Side chains at the interface of a minibinder and an EVE domain protein

The target is an EVE domain-containing protein from Thermotogae, and the sequence used here may be a single domain of it.

Target sequence: MRIAKSRSWEAFRTGREHGVWGCNRKRYGNWKPGERLVFFIENNGVAICEITGEQFESDEIIWEDNLFPNRIKFSCSNVLEGKSGAELQASIKKILREGYGPTYGTLILFGTEIPEELEKKIEELI

The binder is a 66-residue minibinder with three helices. Its starting sequence: QRRNERAIERLYAMVEDLDVNDDAEVRRVYRVARRLARRLREVGDEDYREVRRLLVRVKRELARNQ

Co-folded model of the target and the binder:
């Protein structure tokens, strides 16, 4: 399981329409097809997704403000917004804080694989 | 002591909300973490190790993508 963050619903929806997410940093090198991908979208969204391809580079312009040439393919089975999205995001963050600790944000920041025991707890919620 | 605890909590909150694609935000987290690590080391605070680990990871990430 990996957790990614989008600060913008617009950027998330644009990426989802193209089936790709992007970054200026090389971070997807050990992400594998079939892994769970969970997005935190702003403070009120959760997308439940799956990685569908290995990392690739692309010059295709998808987002207005940035190229984000390091890409990963994904597809989503569920997108929660509003109150239910915010509540789920908070619940997942609580699991991470209690089990990993106060620096759990580094798992998201660096695209690190979620520890198996925490992944199991998160899968029970989603 | 309580000031350092609040500063550590604020740093961890910044990391939770960080947009990895915003170099200015990542560099800001680096600067805050560096300054806090120096203060914790100077006073012998046990939290120094945890903040230092964060600092090293952020610095490595900045170097890797340049």

The site on the target has two parts. One is made of strands and loops, where the basic residues Lys5, Arg7, Arg25 and Arg27 accompany Phe68 and the backbone from Gly22 to Asn24. The other is a largely helical stretch from Pro102 to Thr112, which includes Tyr104, Leu109 and Phe110. All structures and binding effects described here are computed, and none has been tested by experiment. Each trial edits the incumbent, the best design so far, and is compared with it.

Trial 1, V15Y+V26Q, is disfavored by the calculation. In the starting binder, Val15 rests on target Gly105 and Thr106, and Val26 lies against target Arg25. The variant cannot be placed reliably on the target. A tyrosine may be too bulky so near the target helix, but either edit could be responsible.

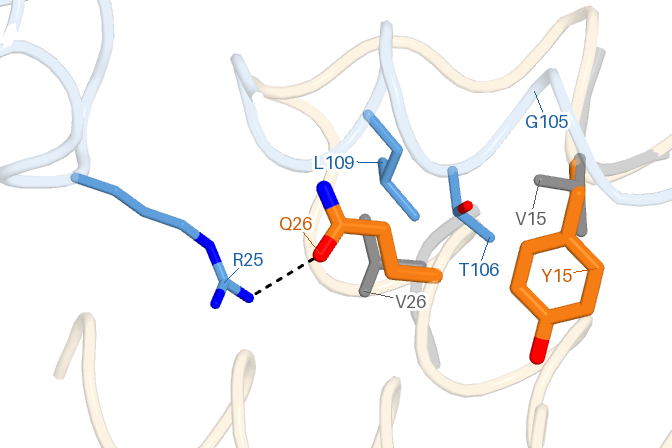
V15Y+V26Q near target Arg25, Gly105, Thr106 and Leu109, with old side chains in gray, new ones in orange and target residues in blue. Throughout, dashed lines are the polar contacts of just the one model drawn; a bond that most other predictions lack is treated as absent in the text.

Trial 2, N21H+E50N, leaves predicted binding about the same. Binder Asn21 touches target Cys23 and Phe68 and hydrogen-bonds to the Asn24 backbone. Histidine keeps these neighbors and adds hydrogen bonds to target Trp21 and the Gly22 backbone. Meanwhile, binder position 50 gives up its hydrogen bond to target Thr103, and binder Val20 and Val26 lose contact with target Arg25. Gains and losses may cancel, and the starting design stays.

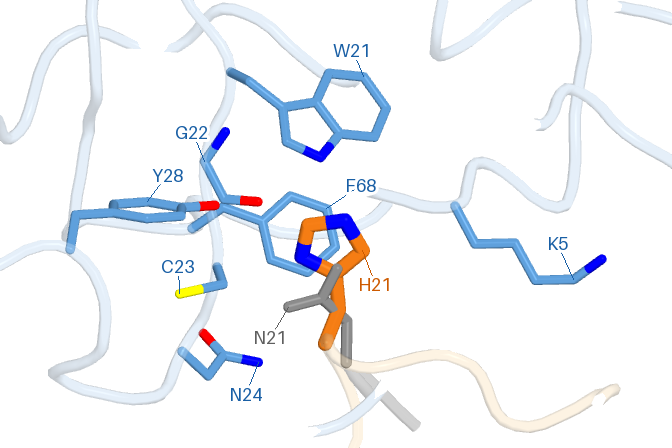
N21H among target Trp21, Gly22, Cys23, Asn24 and Phe68.

In trial 3, E16M+D17E gives a predicted loss. Binder Glu16 lies against target Tyr104 and hydrogen-bonds to it, while binder Asp17 only grazes target Lys5, Arg7 and Asn43. Methionine is a poor hydrogen-bond partner, which may matter, but the variant yields no dependable model in which to check this.

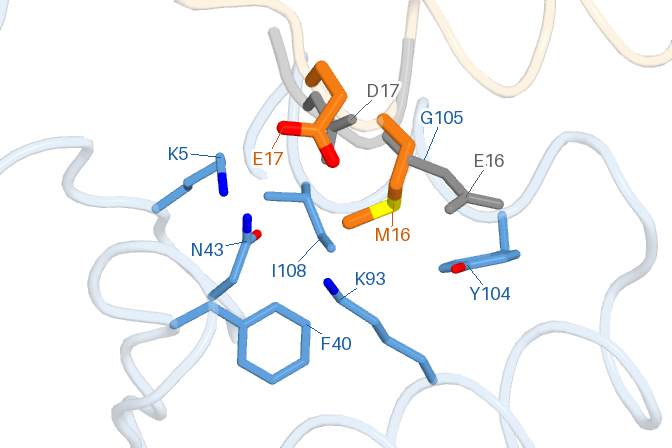
E16M+D17E with target Lys5, Asn43, Lys93 and Tyr104.

Trial 4 makes Y12M+V20I, with little predicted change. Binder Met12 covers target Pro102 and Thr103 as tyrosine does, suggesting that the ring is dispensable. At binder position 20, isoleucine keeps the contact with target Leu109 and exchanges packing against target Arg27 for Arg25 and Phe110. Binder Glu16 gains a salt bridge to target Lys93, but other packing on target Arg25 disappears. Neither edit is kept.

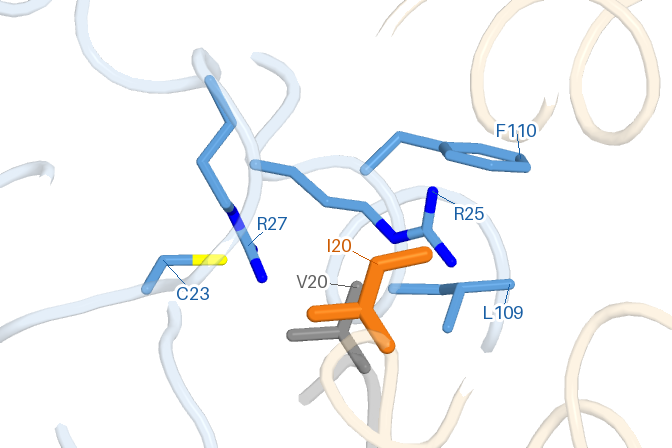
V20I beside target Arg25, Arg27, Leu109 and Phe110.

Trial 5, E61W, is favored by the calculation. Binder Glu61, in the third helix, contacts target Arg25 and Phe110. Tryptophan keeps both and extends to target Cys23 and Arg27. Its broad ring plausibly suits this surface, since aromatic groups can lie against both phenylalanine and arginine. Elsewhere, binder Asp22 gains a salt bridge to target Arg7, and the backbone of binder Leu62 bonds to target Arg25, although binder Val20 and Val26 let go of that arginine. This variant becomes the incumbent.

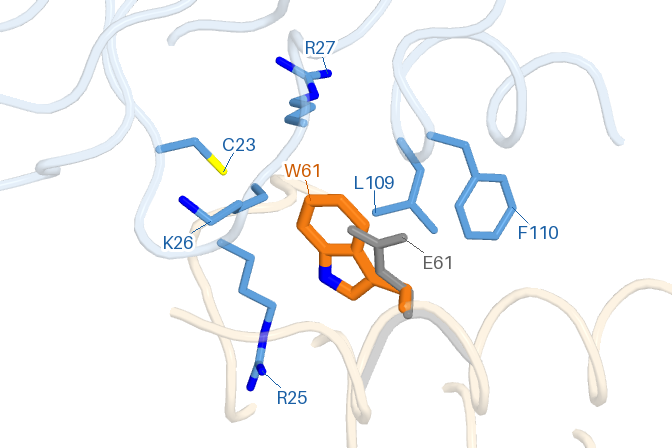
E61W with target Cys23, Arg25, Arg27 and Phe110.

With D19L+R64Y in trial 6, predicted binding is much weaker. Binder Leu19 still touches target Arg7 and also reaches Lys5, but it offers these basic residues no negative charge. Binder Arg64 hydrogen-bonds with target Arg25 and the Lys26 backbone, whereas tyrosine only brushes Lys26. Both edits remove polar complementarity, and either could account for the cost.

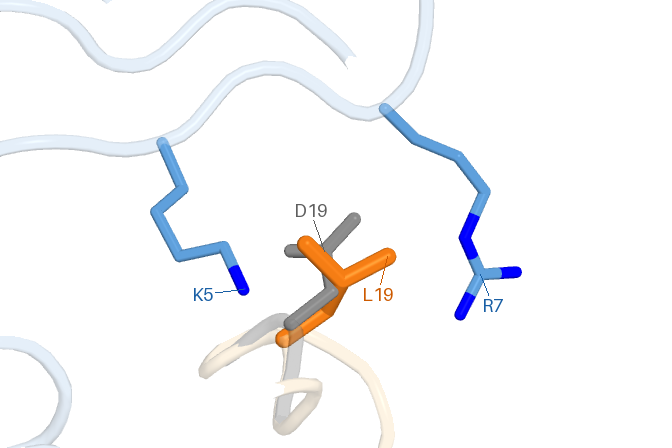
D19L beside target Lys5 and Arg7.

Trial 7, D23P, brings a large predicted loss. Binder Asp23, at the start of the second helix, forms a salt bridge with target Arg25, which proline can only lean on. The bridge from binder Asp22 to target Arg7 also goes, and a new one from binder Asp17 to target Lys5 does not compensate. The lost charge pairing is a likely cause, though proline may also distort the backbone.

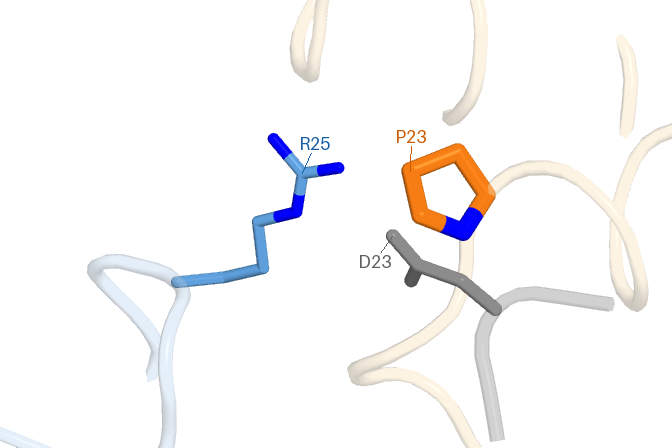
D23P beside target Arg25.

The calculation strongly disfavors N21Y+D22E in trial 8. In the incumbent, Asn21 hydrogen-bonds to the backbone of target Gly22 and Asn24, and binder Asp22 pairs with target Arg7. Both replacements are larger and may not fit this closely engaged loop. No trustworthy bound arrangement emerges, so the explanation is tentative.

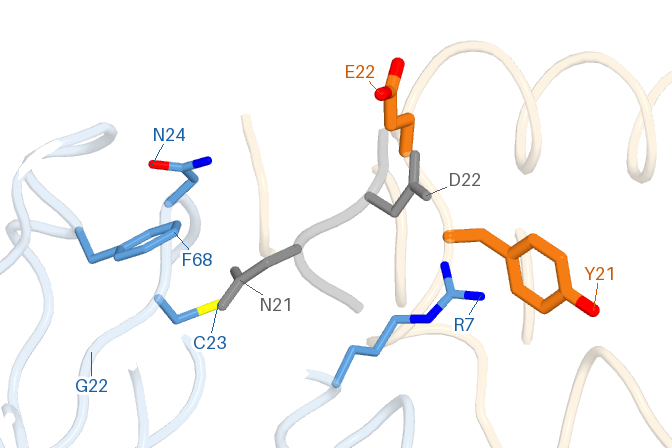
N21Y+D22E laid onto the earlier design's pose, with target Arg7, Gly22, Cys23, Asn24 and Phe68.

Trial 9 tries D22E+R57Y, and predicted binding is weaker. Despite keeping its charge, binder Glu22 loses the bridge to target Arg7 and finds no stable partner. At binder position 57, tyrosine stays on target Phe110 and adds Thr106, but lacks arginine's hydrogen bond to target Thr112. Either lost interaction could matter. The first shows how one extra methylene can change what a charged group reaches.

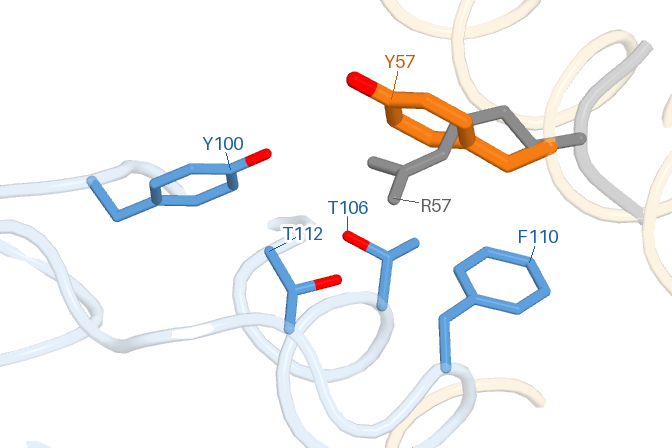
R57Y with target Tyr100, Thr106, Phe110 and Thr112.

L18Y, in trial 10, is a predicted loss. Leucine and tyrosine at this binder loop position both rest on target Leu109, and binder Glu16 and Asp17 even gain polar contacts with target Lys5. The contacts do not explain the result.

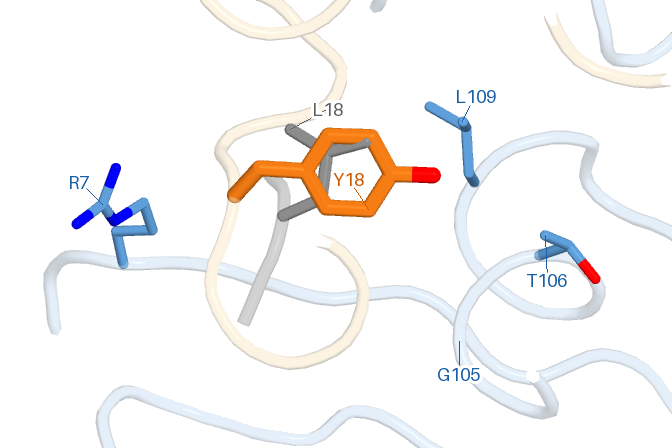
L18Y near target Arg7, Gly105, Thr106 and Leu109.

Trial 11, Y12H+D19T, is heavily disfavored by the calculation. Binder His12 retains target Pro102 but loses Thr103. Binder Thr19 touches target Lys5 and hydrogen-bonds to Arg7, yet lacks aspartate's charge. Farther away, binder Trp61 loses target Cys23 and Arg27, so the cost may be spread across the interface.

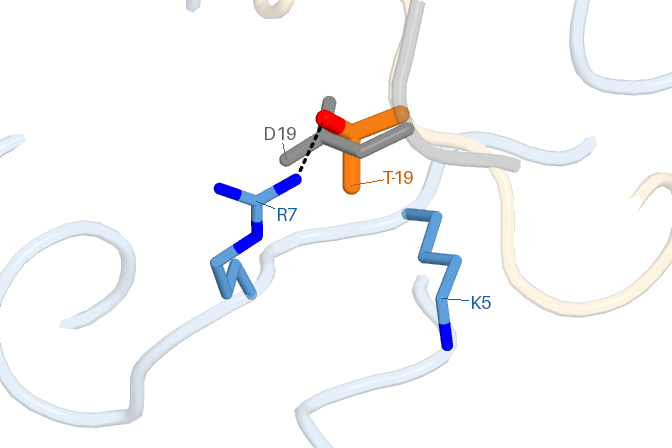
D19T beside target Lys5 and Arg7.

In trial 12, L18Y+R27M makes predicted binding much weaker. The binder's own Arg27 sits near target Arg25, and methionine would remove that meeting of like charges. Nevertheless, the variant has no well-defined position on the target. Since L18Y alone costs less, R27M appears to add harm, perhaps because the arginine supports the binder's structure.

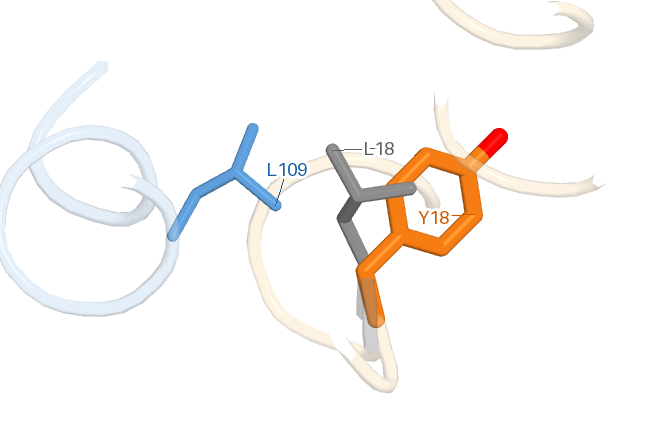
L18Y beside target Leu109.

Trial 13, D19P+L62F, produces a large predicted loss. Binder Asp19 lies against target Arg7, and binder Leu62 bonds through its backbone to target Arg25. Proline could bend the loop unfavorably, or phenylalanine could disturb the end of the third helix, but the modeled complex is too uncertain to tell.

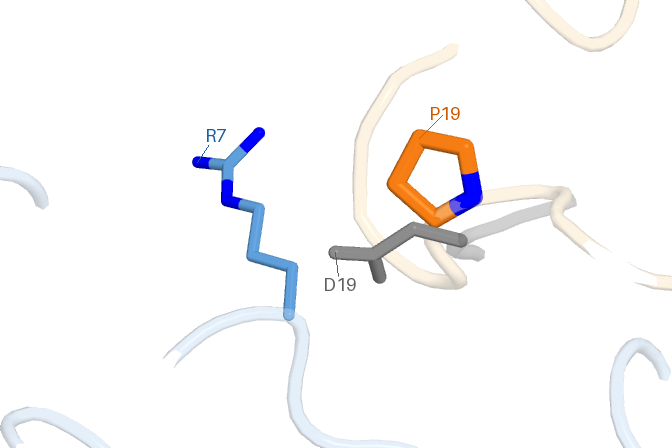
D19P beside target Arg7.

Trial 14, L54I+W61Y, produces a predicted gain. Binder position 54 remains at the fringe of the interface, near target Thr106. Binder Tyr61 keeps target Arg25 and Phe110 while giving up Cys23 and Arg27, and binder Asp19 gains contact with target Lys5 and a hydrogen bond to the Arg7 backbone. A smaller ring may let the binder settle differently, though the edits are not tested separately. Both enter the incumbent.

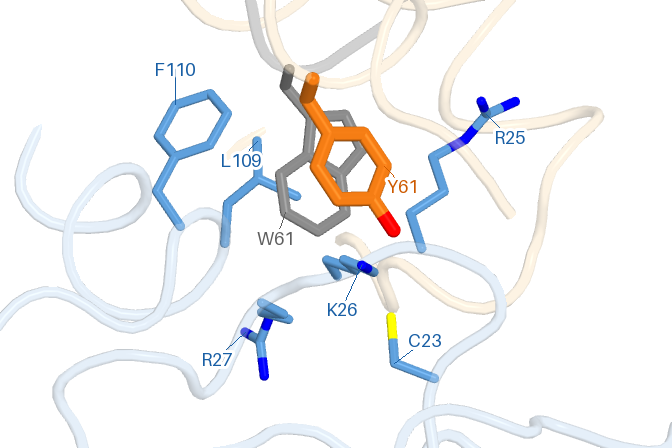
W61Y with target Cys23, Arg25, Arg27 and Phe110.

With L18A+V20P in trial 15, predicted binding is much stronger. Binder Ala18 largely withdraws from target Leu109, while Pro20 keeps valine's contacts with target Arg27 and Leu109. The backbones of binder Glu16 and Asp17 now hydrogen-bond to target Lys5, and binder Tyr61 reaches target Arg27, although binder Asp19 loses its contacts. Proline may stiffen the loop in a useful shape while alanine gives it room. The Lys5 bonds alone are an unlikely explanation, because they also appear with the disfavored L18Y. The pair shares the credit and is carried forward.

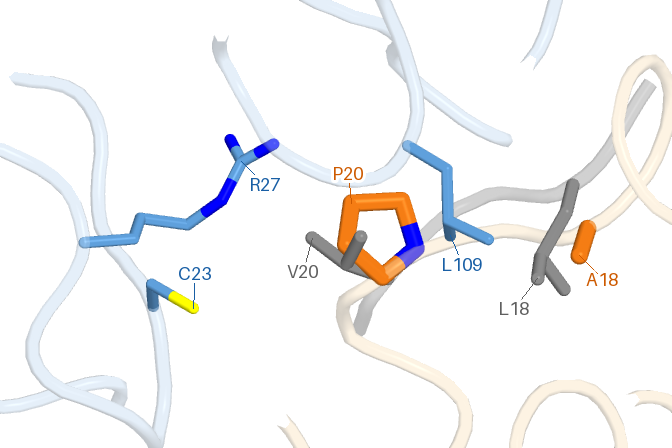
L18A+V20P with target Cys23, Arg27 and Leu109.

Trial 16, E16D+N21Q, is about neutral in the calculation. The shorter binder Asp16 loses a salt bridge to target Arg97 and the hydrogen bond to Tyr104, but still lies on that ring and bonds to the target's Gly105 backbone. Binder Gln21 keeps target Gly22 and Phe68, exchanging Cys23 and Asn24 for Trp21. The incumbent stays.

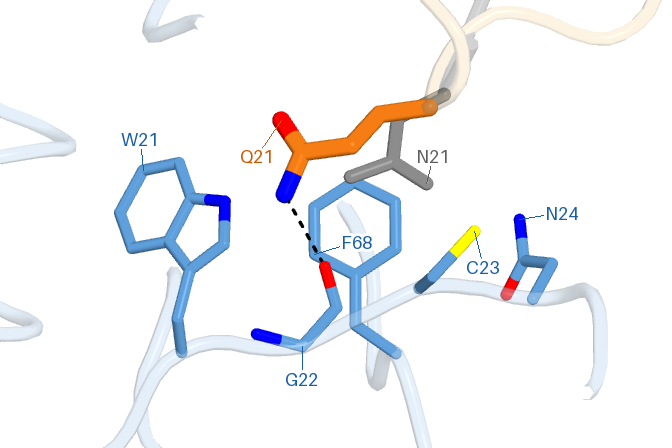
N21Q among target Trp21, Gly22, Cys23, Asn24 and Phe68.

Trial 17 makes N21Q alone, and predicted binding is essentially unchanged. Glutamine again touches target Trp21 and Phe68 and bonds to the Gly22 backbone, without asparagine's bond to target Asn24. Either amide seems to serve, which also suggests that E16D has little effect in the preceding trial. Asparagine is retained.

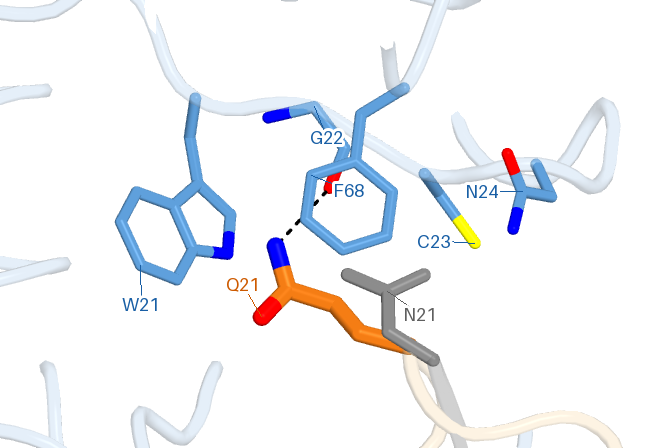
N21Q with target Trp21 through Asn24 and Phe68.

In trial 18, E16D+R57M gives no clear predicted gain or loss. Binder Asp16 repeats its exchange of polar partners. Binder Met57 lies on target Thr106 and Phe110 without arginine's bond to Thr112, while binder Arg53 gains a hydrogen bond to target Thr103. A flexible nonpolar chain may stand in for the hydrocarbon part of arginine. Neither edit is adopted.

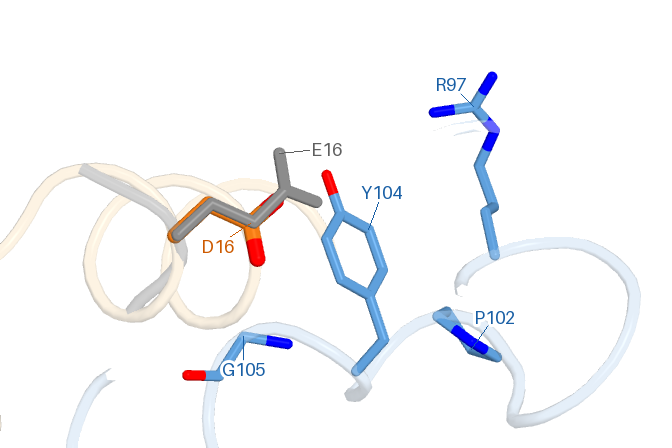
E16D near target Arg97, Pro102, Tyr104 and Gly105.

Trial 19, N21Q+R57M, comes out level with the incumbent in the calculation and is not kept. Both new side chains repeat their earlier contacts. Binder Ala18 and Pro20 gain contact with target Lys5, while the binder's tail loses contacts with target Asn24 and Arg25. The bond to target Thr112 again looks dispensable, so its absence alone probably does not explain trial 9.

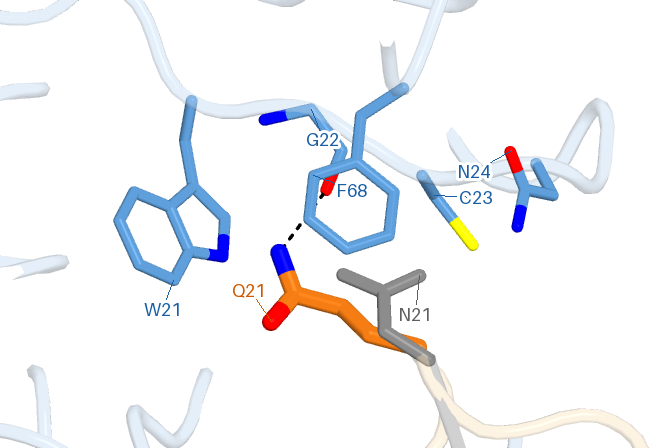
N21Q beside target Trp21, Gly22, Asn24 and Phe68.

The best design overall is the incumbent from trial 15, which differs from the start by L18A+V20P+L54I+E61Y. Its predicted binding is much stronger than that of the starting design, and its interface is modeled with confidence.

Final sequence: QRRNERAIERLYAMVEDADPNDDAEVRRVYRVARRLARRLREVGDEDYREVRRILVRVKRYLARNQ

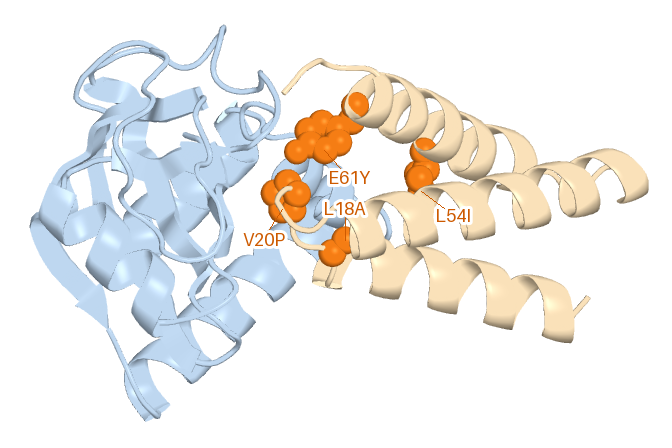
The whole final complex, with the target in pale blue, the binder in pale orange and side chains that differ from the start as orange spheres.

Against this target, the predictions favor an aromatic side chain at binder position 61, lying on target Arg25, Arg27 and Phe110. Tryptophan improves on glutamate, and tyrosine together with Ile54 improves further. They also favor a compact binder loop, with Ala18 and Pro20 as a pair near target Leu109, and the retention of binder Asp23 opposite target Arg25.

Other binder positions allow some choice. Position 21 suits a side chain that can hydrogen-bond to the target backbone around Gly22, such as asparagine, glutamine or probably histidine. Position 16 accepts either acidic residue against target Tyr104, and position 57 accepts arginine or methionine along target Phe110. Binder Tyr12 and Val15 cover target Pro102, Thr103, Gly105 and Thr106, with methionine apparently tolerated at 12.

The clearest things to avoid in the binder are proline at 23 and tyrosine at 18, each disfavored on its own. Paired edits give less certain warnings against tyrosine at 15 or 21 and against replacing binder Asp19, Asp22 or Arg27. Overall, the predictions favor aromatic packing beside a preserved salt bridge, with loop side chains small enough to fit closely against the target.